Target, an HD domain-containing protein from Nocardiaceae: MDEAILALLAPLTETRRAHSIAVGRRMESFADCLPPALRADAIAAAYLHDVGYGHPDIGFHPVDGARLLRSRGYSPVVCHIVAFHTAAEIEADVRGLDPTIFESFALHDVPGLHIADDLMWWADLSVGPNGEAMTVDQRLSEILSRYEVGSVVHTAITRAEPRLREAVQRVSGSM

Starting design, a 71-residue minibinder: MTKEEKKAKFKAYSRAEKRAELKAFRKKIKAAGLTKELKHFDQIAGYTNGTYKYGGDANEAFDYILEKILP

Here is the predicted structure of the unmutated complex.
């Protein structure tokens, strides 16, 4: 793992950092499902997907992280995967955020990008809050038990669940 | 009390007790002028624009206080 990545993760809590590292290692293990041109970027994005918590801007970590990484010279692919990770658009809508915050991170005509997005979502949903391996069912149950019914995260995960499970199913069919 | 003992004690609090303690810590972070730290804390704890909006991870918010705010 890159020393620059470790430095970017330093502001995170111990558990969030452990989660981020485990998600990155999960992506490393399955990156050969991707076109070779996307592998390094998908791996970097997985390690860095929660970096926005430690580098706040608008207060929405997927976009805050993507903005930080762009400013540090990371490729548009890395920034896209981080900005959109784990149904971020649905969470943004639940939070009442303007969807135009995503516009500069949207990419078109990048072969295999949708597979990289699916792998990112799967990797995030297969690693627990302390970096422990979990099934997607275990992970979704853990998230829903941790956050109050009616909360932003609980509402977002409940609404996103069909999309999250579809992404996971697509990845499982490829593995 | 070790950090791990403090975390375990906090984890056993009711939701209301956790929220009250986190609100008190939030006041201290704000009073200290720790702007980046306040934004980080707020995102974890479930605050938006200075107001609690439900849906924070109270345990991680307390972990953040112990690990990054307190000596």
């Amino acid at each position: 793992m890159d020393e620059a990545i470790l430095a970017l993760l330093a502001p995170l809590t111990e558990t969030r950092r452990a989660h981020s590292i485990a998600v990155g290692r999960r992506m490393e293990s399955f990156a050969d499902c991707l076109p070779p041109a996307l592998r390094a970027d998908a791996i970097a994005a997985a390690y860095l997907h929660d970096v926005g918590y430690g580098h706040p801007d608008i207060g929405f970590h997927p976009v805050d992280g993507a903005r930080l990484l762009r400013s540090r010279g990371y490729s548009p692919v890395v920034c896209h995967i981080v900005a959109f990770h784990t149904a971020a658009e649905i969470e943004a809508d639940v939070r009442g955020l303007d969807p135009t915050i995503f516009e500069s991170f949207a990419l078109h005509d990048v072969p295999g990008l949708h597979i990289a997005d699916d792998l990112m979502w799967w990797a995030d949903l297969s690693v627990g809050p302390n970096g422990e391996a979990m099934t997607v069912d275990q992970r979704l149950s853990e998230i829903l038990s941790r956050y109050e019914v009616g909360s932003v995260v609980h509402t977002a995960i409940t609404r996103a669940e069909p999309r999250l499970r579809e992404a996971v199913q697509r990845v499982s069919g490829s593995m | 009390m070790t950090k791990e003992e403090k975390k375990a004690k906090f984890k056993a609090y009711s939701r209301a007790e956790k929220r009250a303690e986190l609100k008190a810590f939030r006041k201290k972070i704000k009073a200290a002028g720790l702007t980046k730290e306040l934004k980080h804390f707020d995102q974890i704890a479930g605050y938006t624009n200075g107001t609690y909006k439900y849906g924070g991870d109270a345990n991680e918010a307390f972990d953040y206080i112990l690990e990054k705010i307190l000596p």

The site combined helices and loops of the target. The binder's third helix lay against target Y53, P56, F60 and H61, while its fourth ran along the target stretch from A10 to R17. Binder D57, in the loop between those helices, and R15, in the second helix, formed salt bridges with target R146 and E148, respectively. All structures and changes in binding described here came from calculation, not experiment.

## Design 1: positions 21 and 43

Swapping E to R at position 21 and Q to E at position 43 was predicted to weaken binding greatly. Binder E21, in the second helix, had made no lasting contact with the target. Q43, in the third, had rested against target Y53, F60 and H61 and hydrogen-bonded to the H61 backbone. The variant could not be placed reliably on the target, so neither swap could be singled out. The starting sequence remained the working design.

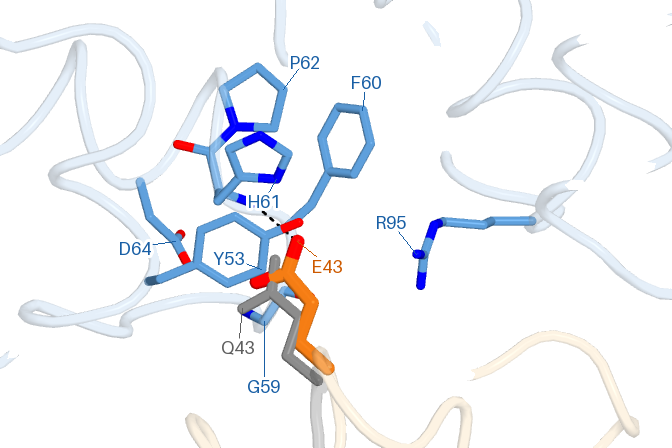
The Q to E swap at binder position 43 near target Y53, F60 and H61, with the old side chain gray, the new one orange and target residues blue. The close-ups each come from a single predicted structure, whose polar contacts are dashed; the description keeps to bonds found in a majority of the models.

## Design 2: position 68

With K changed to F at position 68, in the fourth helix, the design ranked lower. The lysine had touched target P11 and hydrogen-bonded to the backbone of target A10, although it sat near the positive target R17. Phenylalanine lay against target P11 and L12 but lost the hydrogen bond. Despite new contacts from binder H40 and Q43, the ring apparently did not make up for the polar link, and K68 stayed.

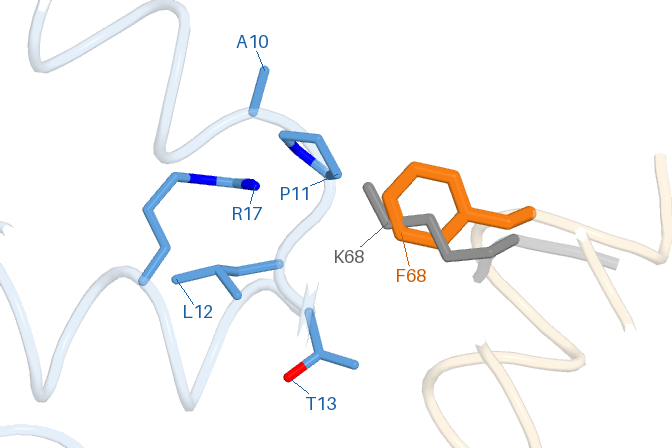
K to F at binder position 68, beside target A10, P11, L12 and R17.

## Design 3: positions 43 and 58

The calculation favored Q to E at position 43 combined with A to V at position 58. Glutamate kept the glutamine's contacts and added a hydrogen bond to the side chain of target H61, a plausible gain even with the acidic target D64 and E91 nearby. Position 58, in the fourth helix, had no persistent target contact before or after. Elsewhere, binder H40 reached target L12 and I44 settled against target Y53, while binder Y54 left target S151.

This became the working design, though the credit could not be divided between the swaps. It did show that E43 was acceptable in this pairing, casting suspicion on R21, or its combination with E43, in design 1.

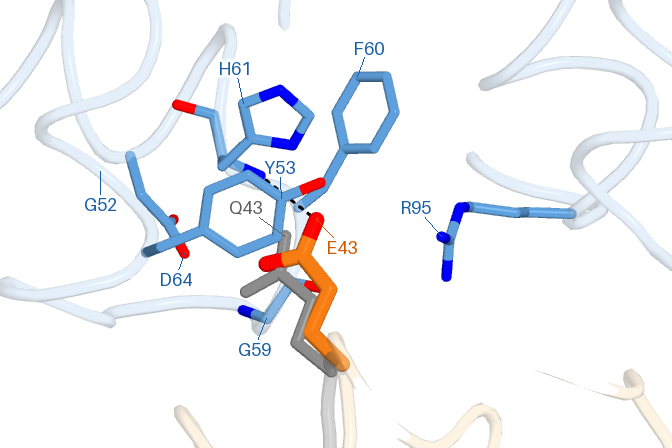
Q to E at binder position 43, among target Y53, F60, H61 and D64.

## Design 4: positions 57, 60 and 68

Changing D to Y at position 57, E to Q at position 60 and K to A at position 68 had a strongly negative predicted effect. Binder D57 and E60 had formed salt bridges with target R146 and R16, and K68 had bonded to the target backbone. Neutral replacements could not preserve those charge pairs, which may explain why no dependable binding arrangement emerged. The swaps were dropped.

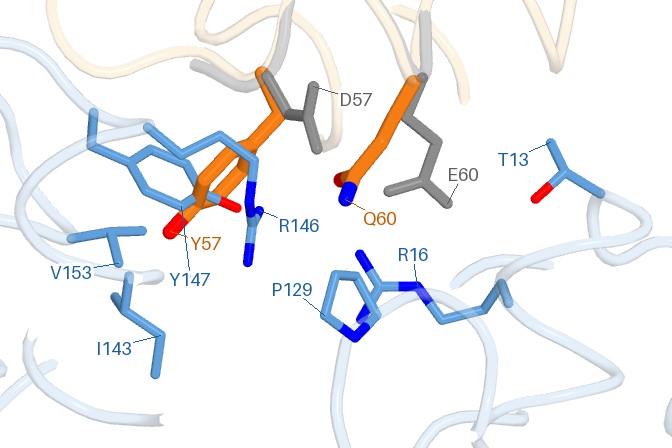
D to Y at binder position 57 and E to Q at position 60, overlaid on the earlier pose near target T13, R16, R146 and Y147.

## Design 5: position 44

The swap of I to M at position 44, in the third helix, was expected to reduce affinity sharply. Both side chains touched target Y53, and the only contact lost was between binder H40 and target L12. A compact, branched isoleucine may have supported this patch better than a flexible methionine, but the contacts did not account for so large a drop. I44 was retained.

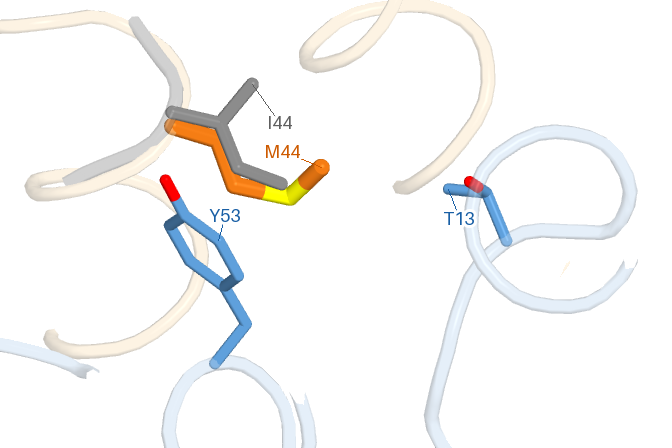
I to M at binder position 44, with target T13 and Y53.

## Design 6: position 40

A design with H changed to T at position 40 was disfavored by the calculation. The histidine had reached from the third helix to both target L12 and Y53. Threonine kept the contact with Y53 and the hydrogen bond to its backbone but lost L12, and binder E60 lost its hydrogen bond to target T13. The smaller side chain probably could not span both parts of the site, and H40 remained.

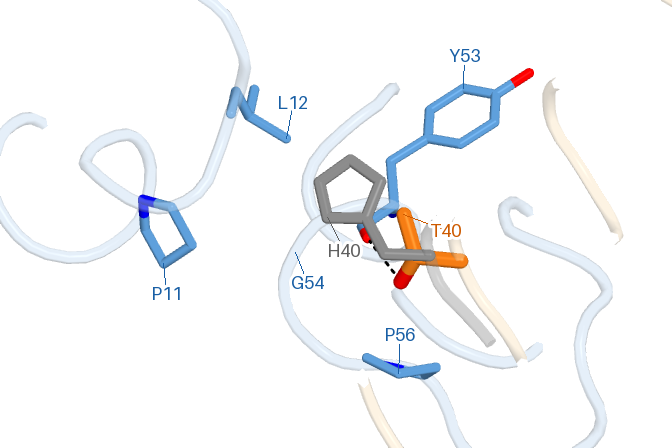
H to T at binder position 40, near target L12, Y53 and G54.

## Design 7: positions 56 and 57

Swapping G to N at position 56 and D to K at position 57 ranked far lower. In this binder loop, G56 had only grazed target Y147, whereas D57 had lain against target R146 and Y147 and paired with the arginine's charge. Lysine would put positive against positive, and losing glycine could restrict the loop's shape. Either might explain the lack of a reliable model of the complex. Neither swap was kept.

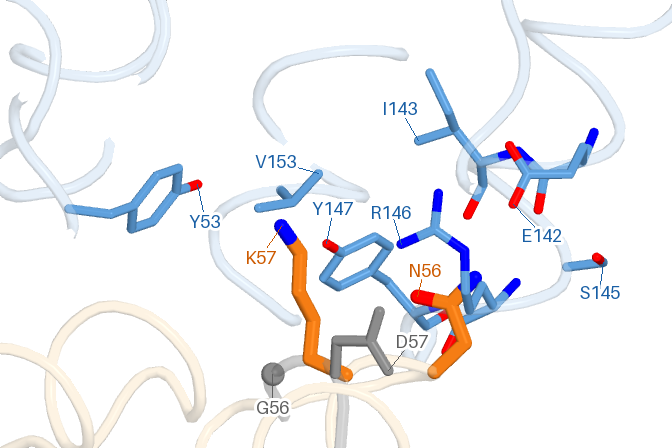
G to N at binder position 56 and D to K at position 57, superimposed on the earlier pose beside target R146 and Y147.

## Design 8: positions 15, 43 and 67

Together, R to L at position 15, E to D at position 43 and E to I at position 67 were predicted to weaken binding severely. Binder R15 had paired with target E148, E43 had bonded to target H61, and E67 had touched target T13 and bonded to the backbone of target E14. The swaps removed two polar side chains and shortened another. With the variant's position uncertain, the damage could not be apportioned, and the working design stood.

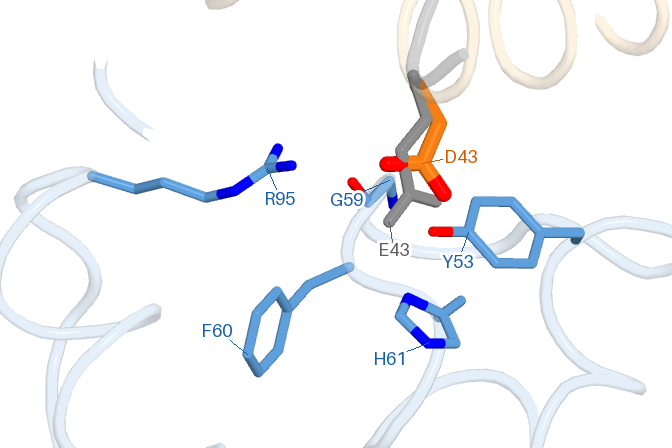
E to D at binder position 43, near target Y53, F60 and H61.

## Design 9: position 43

On its own, E to N at position 43 had a large negative predicted effect. Asparagine touched only target G59, giving up the glutamate's contacts with target Y53, F60 and H61. Binder H40 also lost target L12, and I44 lost target Y53. Asparagine and aspartate are a carbon shorter than glutamine and glutamate, so this result and design 8 both fitted a need for reach. E43 was kept.

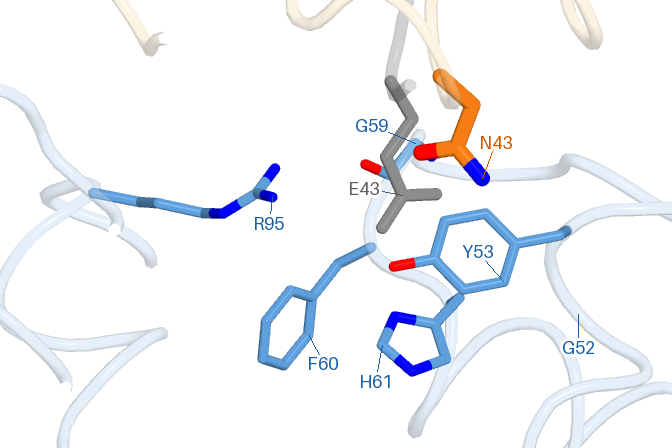
E to N at binder position 43, with target Y53, G59, F60 and H61.

## Design 10: position 54

Changing Y to R at position 54 left the ranking essentially unchanged. This loop tyrosine had no stable target contact in the working design. Arginine touched target G150 and hydrogen-bonded to the backbone of target V149. Binder T48 also gained a hydrogen bond to target R95, while H40 lost target L12. The gains and the loss may have canceled, and the swap was not adopted.

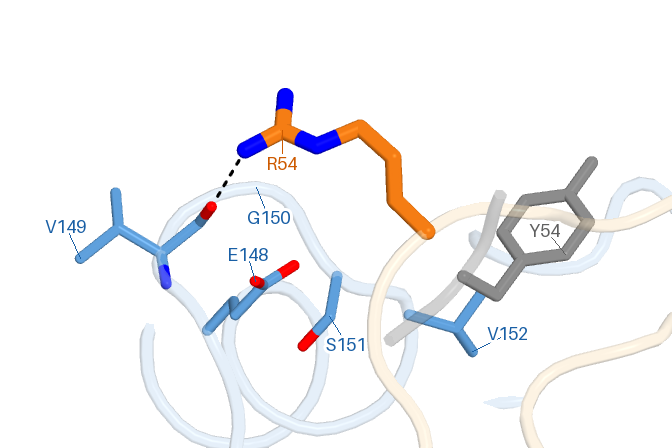
Y to R at binder position 54, alongside target V149, G150 and S151.

## Design 11: positions 54 and 57

The calculation strongly disfavored Y to M at position 54 with D to S at position 57. No trustworthy placement was found. Binder Y54 had offered no regular contact to lose, but serine could not replace the salt bridge from D57 to target R146. As in designs 4 and 7, losing that acid was a plausible cause, though it was never tested alone. Both swaps were discarded.

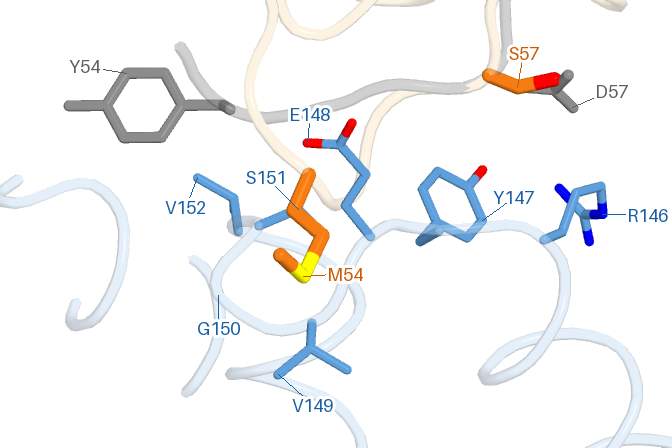
Y to M at binder position 54 and D to S at position 57, laid over the earlier pose by target R146, Y147 and S151.

## Design 12: positions 36, 54 and 67

Swapping K to V at position 36, Y to M at position 54 and E to A at position 67 was expected to reduce affinity greatly. Binder K36, in the third helix, had merely brushed target P56, and Y54 had no firm partner. E67 had engaged target T13 and E14, making its truncation a natural suspect. However, M54 had also appeared in design 11, and the complex could not be modelled confidently. The working design was unchanged.

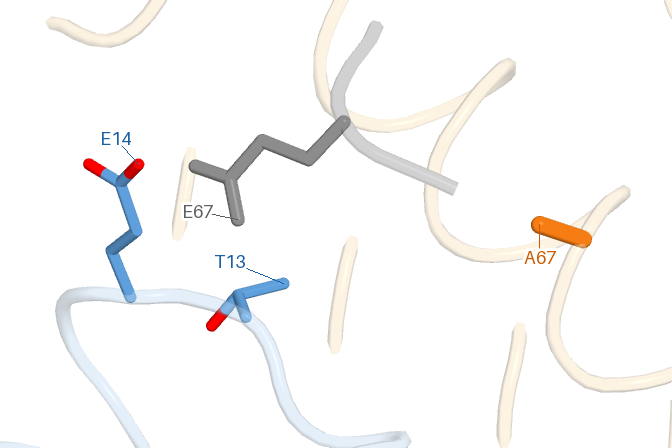
E to A at binder position 67, set onto the earlier pose next to target T13 and E14.

## Design 13: position 54

The predicted effect of Y to S at position 54 was negative. Yet serine touched target S151 and hydrogen-bonded to the backbone of target V152, contacts the tyrosine had lacked, so the interface did not explain the result. Since arginine had been tolerated, a larger side chain may have helped to support the binder's loop. Y54 stayed.

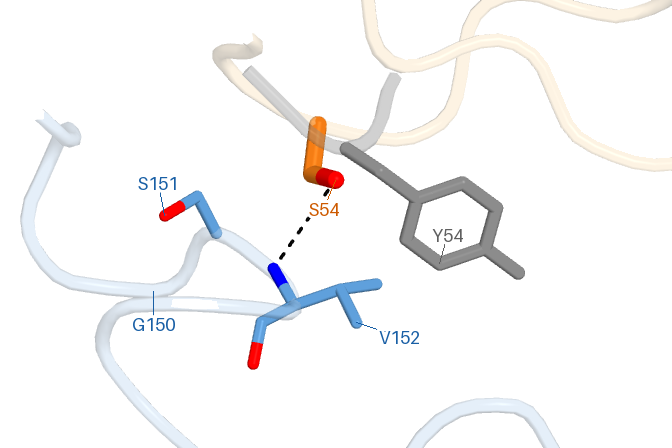
Y to S at binder position 54, close to target G150, S151 and V152.

## Design 14: position 37

A swap of E to Q at position 37, in the third helix, was predicted to strengthen binding. Neither residue made a lasting target contact, leaving no direct explanation. Removing a negative charge might have suited the binder's own structure or its approach to an acidic target. Q37 entered the working design.

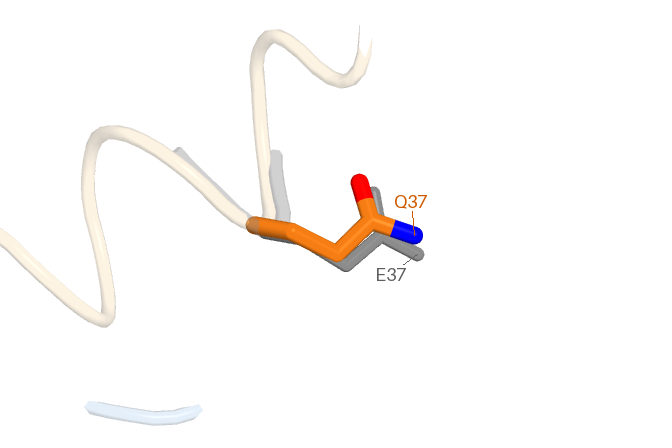
E to Q at binder position 37, with no target residue near enough to show.

## Design 15: positions 6, 11 and 59

With K to L at position 6, K to R at position 11 and N to D at position 59, the design ranked higher. The first two lay in the first helix and the third in the fourth helix, and none held a target contact before or after. Binder D57 was again seen resting against target R146. The benefit was probably indirect and could not be assigned to one swap. All three were carried forward.

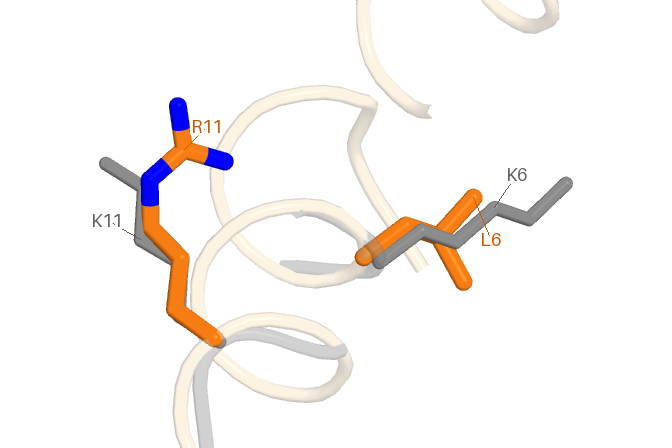
K to L at binder position 6 and K to R at position 11, both too far from the target for any of its residues to appear.

## Design 16: position 15

Changing R to Q at position 15 made little difference to predicted binding. The arginine had formed a salt bridge with target E148, whereas glutamine had no sustained contact. That charge pair therefore seemed dispensable, perhaps because water competes well for such groups. The working design kept R15.

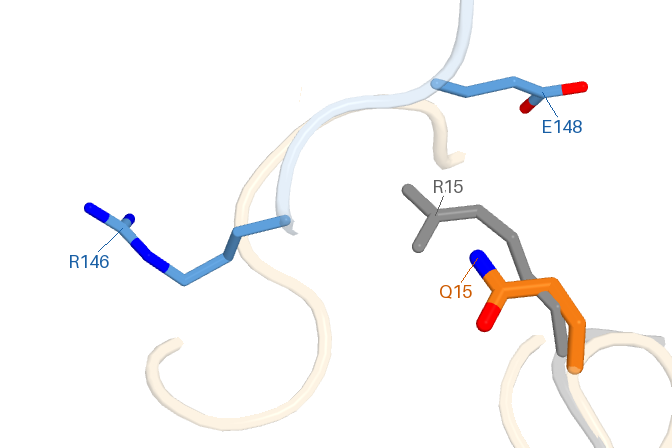
R to Q at binder position 15, near target R146 and E148.

## Design 17: positions 36, 44 and 60

Swapping K to Y at position 36, I to Y at position 44 and E to L at position 60 ranked much lower. Binder K36 had been at the fringe of target P56, I44 against target Y53, and E60 bonded to target T13 and R16. Tyrosine may have crowded position 44, and leucine could make neither of the glutamate's polar bonds. No convincing pose emerged to separate these possibilities, and the swaps were dropped.

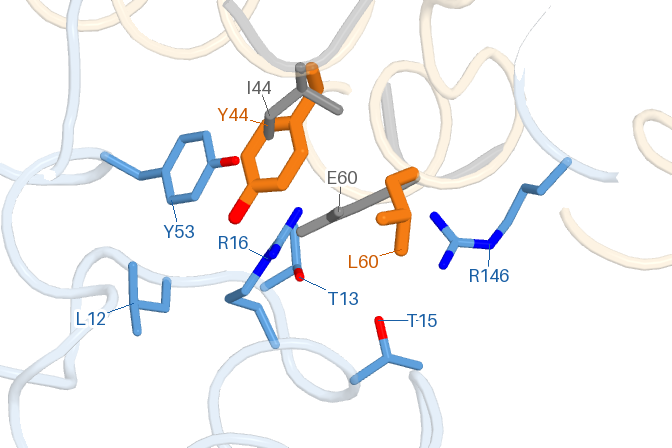
I to Y at binder position 44 and E to L at position 60, overlaid on the earlier pose near target T13, R16 and Y53.

## The resulting binder

The best overall was design 15: MTKEELKAKFRAYSRAEKRAELKAFRKKIKAAGLTKQLKHFDEIAGYTNGTYKYGGDVDEAFDYILEKILP

It ranked far higher than the start and had a confidently predicted interface. It carried L6, R11, Q37, E43, V58 and D59, of which only E43 steadily touched the target. In its model, binder K7 and R19 also formed salt bridges with target E14 and E148, and the binder's loop met the target through Y52 and the backbone of G55.

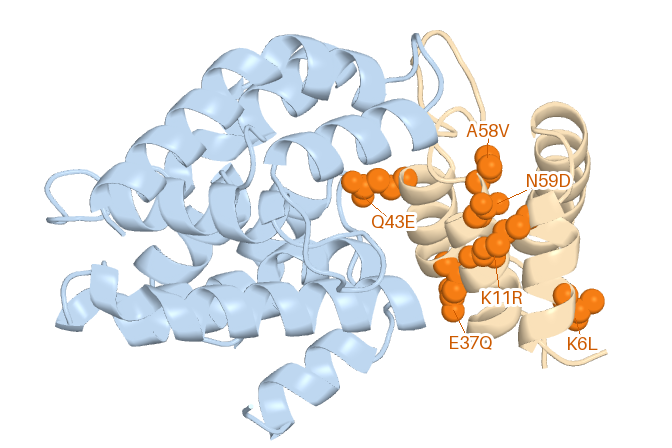
The whole final complex, with the target pale blue, the binder pale orange and side chains that differ from the start as orange spheres.

The predictions favored a third helix fitted closely around target Y53. That meant a long polar side chain at binder position 43 to reach target H61, with glutamate in the best design, histidine at 40 to span target L12 and Y53, and isoleucine at 44. Asparagine at 43, threonine at 40 and methionine at 44 were each disfavored alone.

The calculations also supported keeping the acids at binder positions 57 and 60 opposite target R146 and R16, and E67 against target T13 and E14, although these were only changed alongside other residues. Lysine was preferred to phenylalanine at binder position 68, beside the target A10 backbone. Position 15 tolerated glutamine, and position 54 tolerated arginine but fared worse with serine. The main things to avoid, by these predictions, were shortening the side chains that reached the target Y53 and H61 patch and removing the acids that faced its arginines.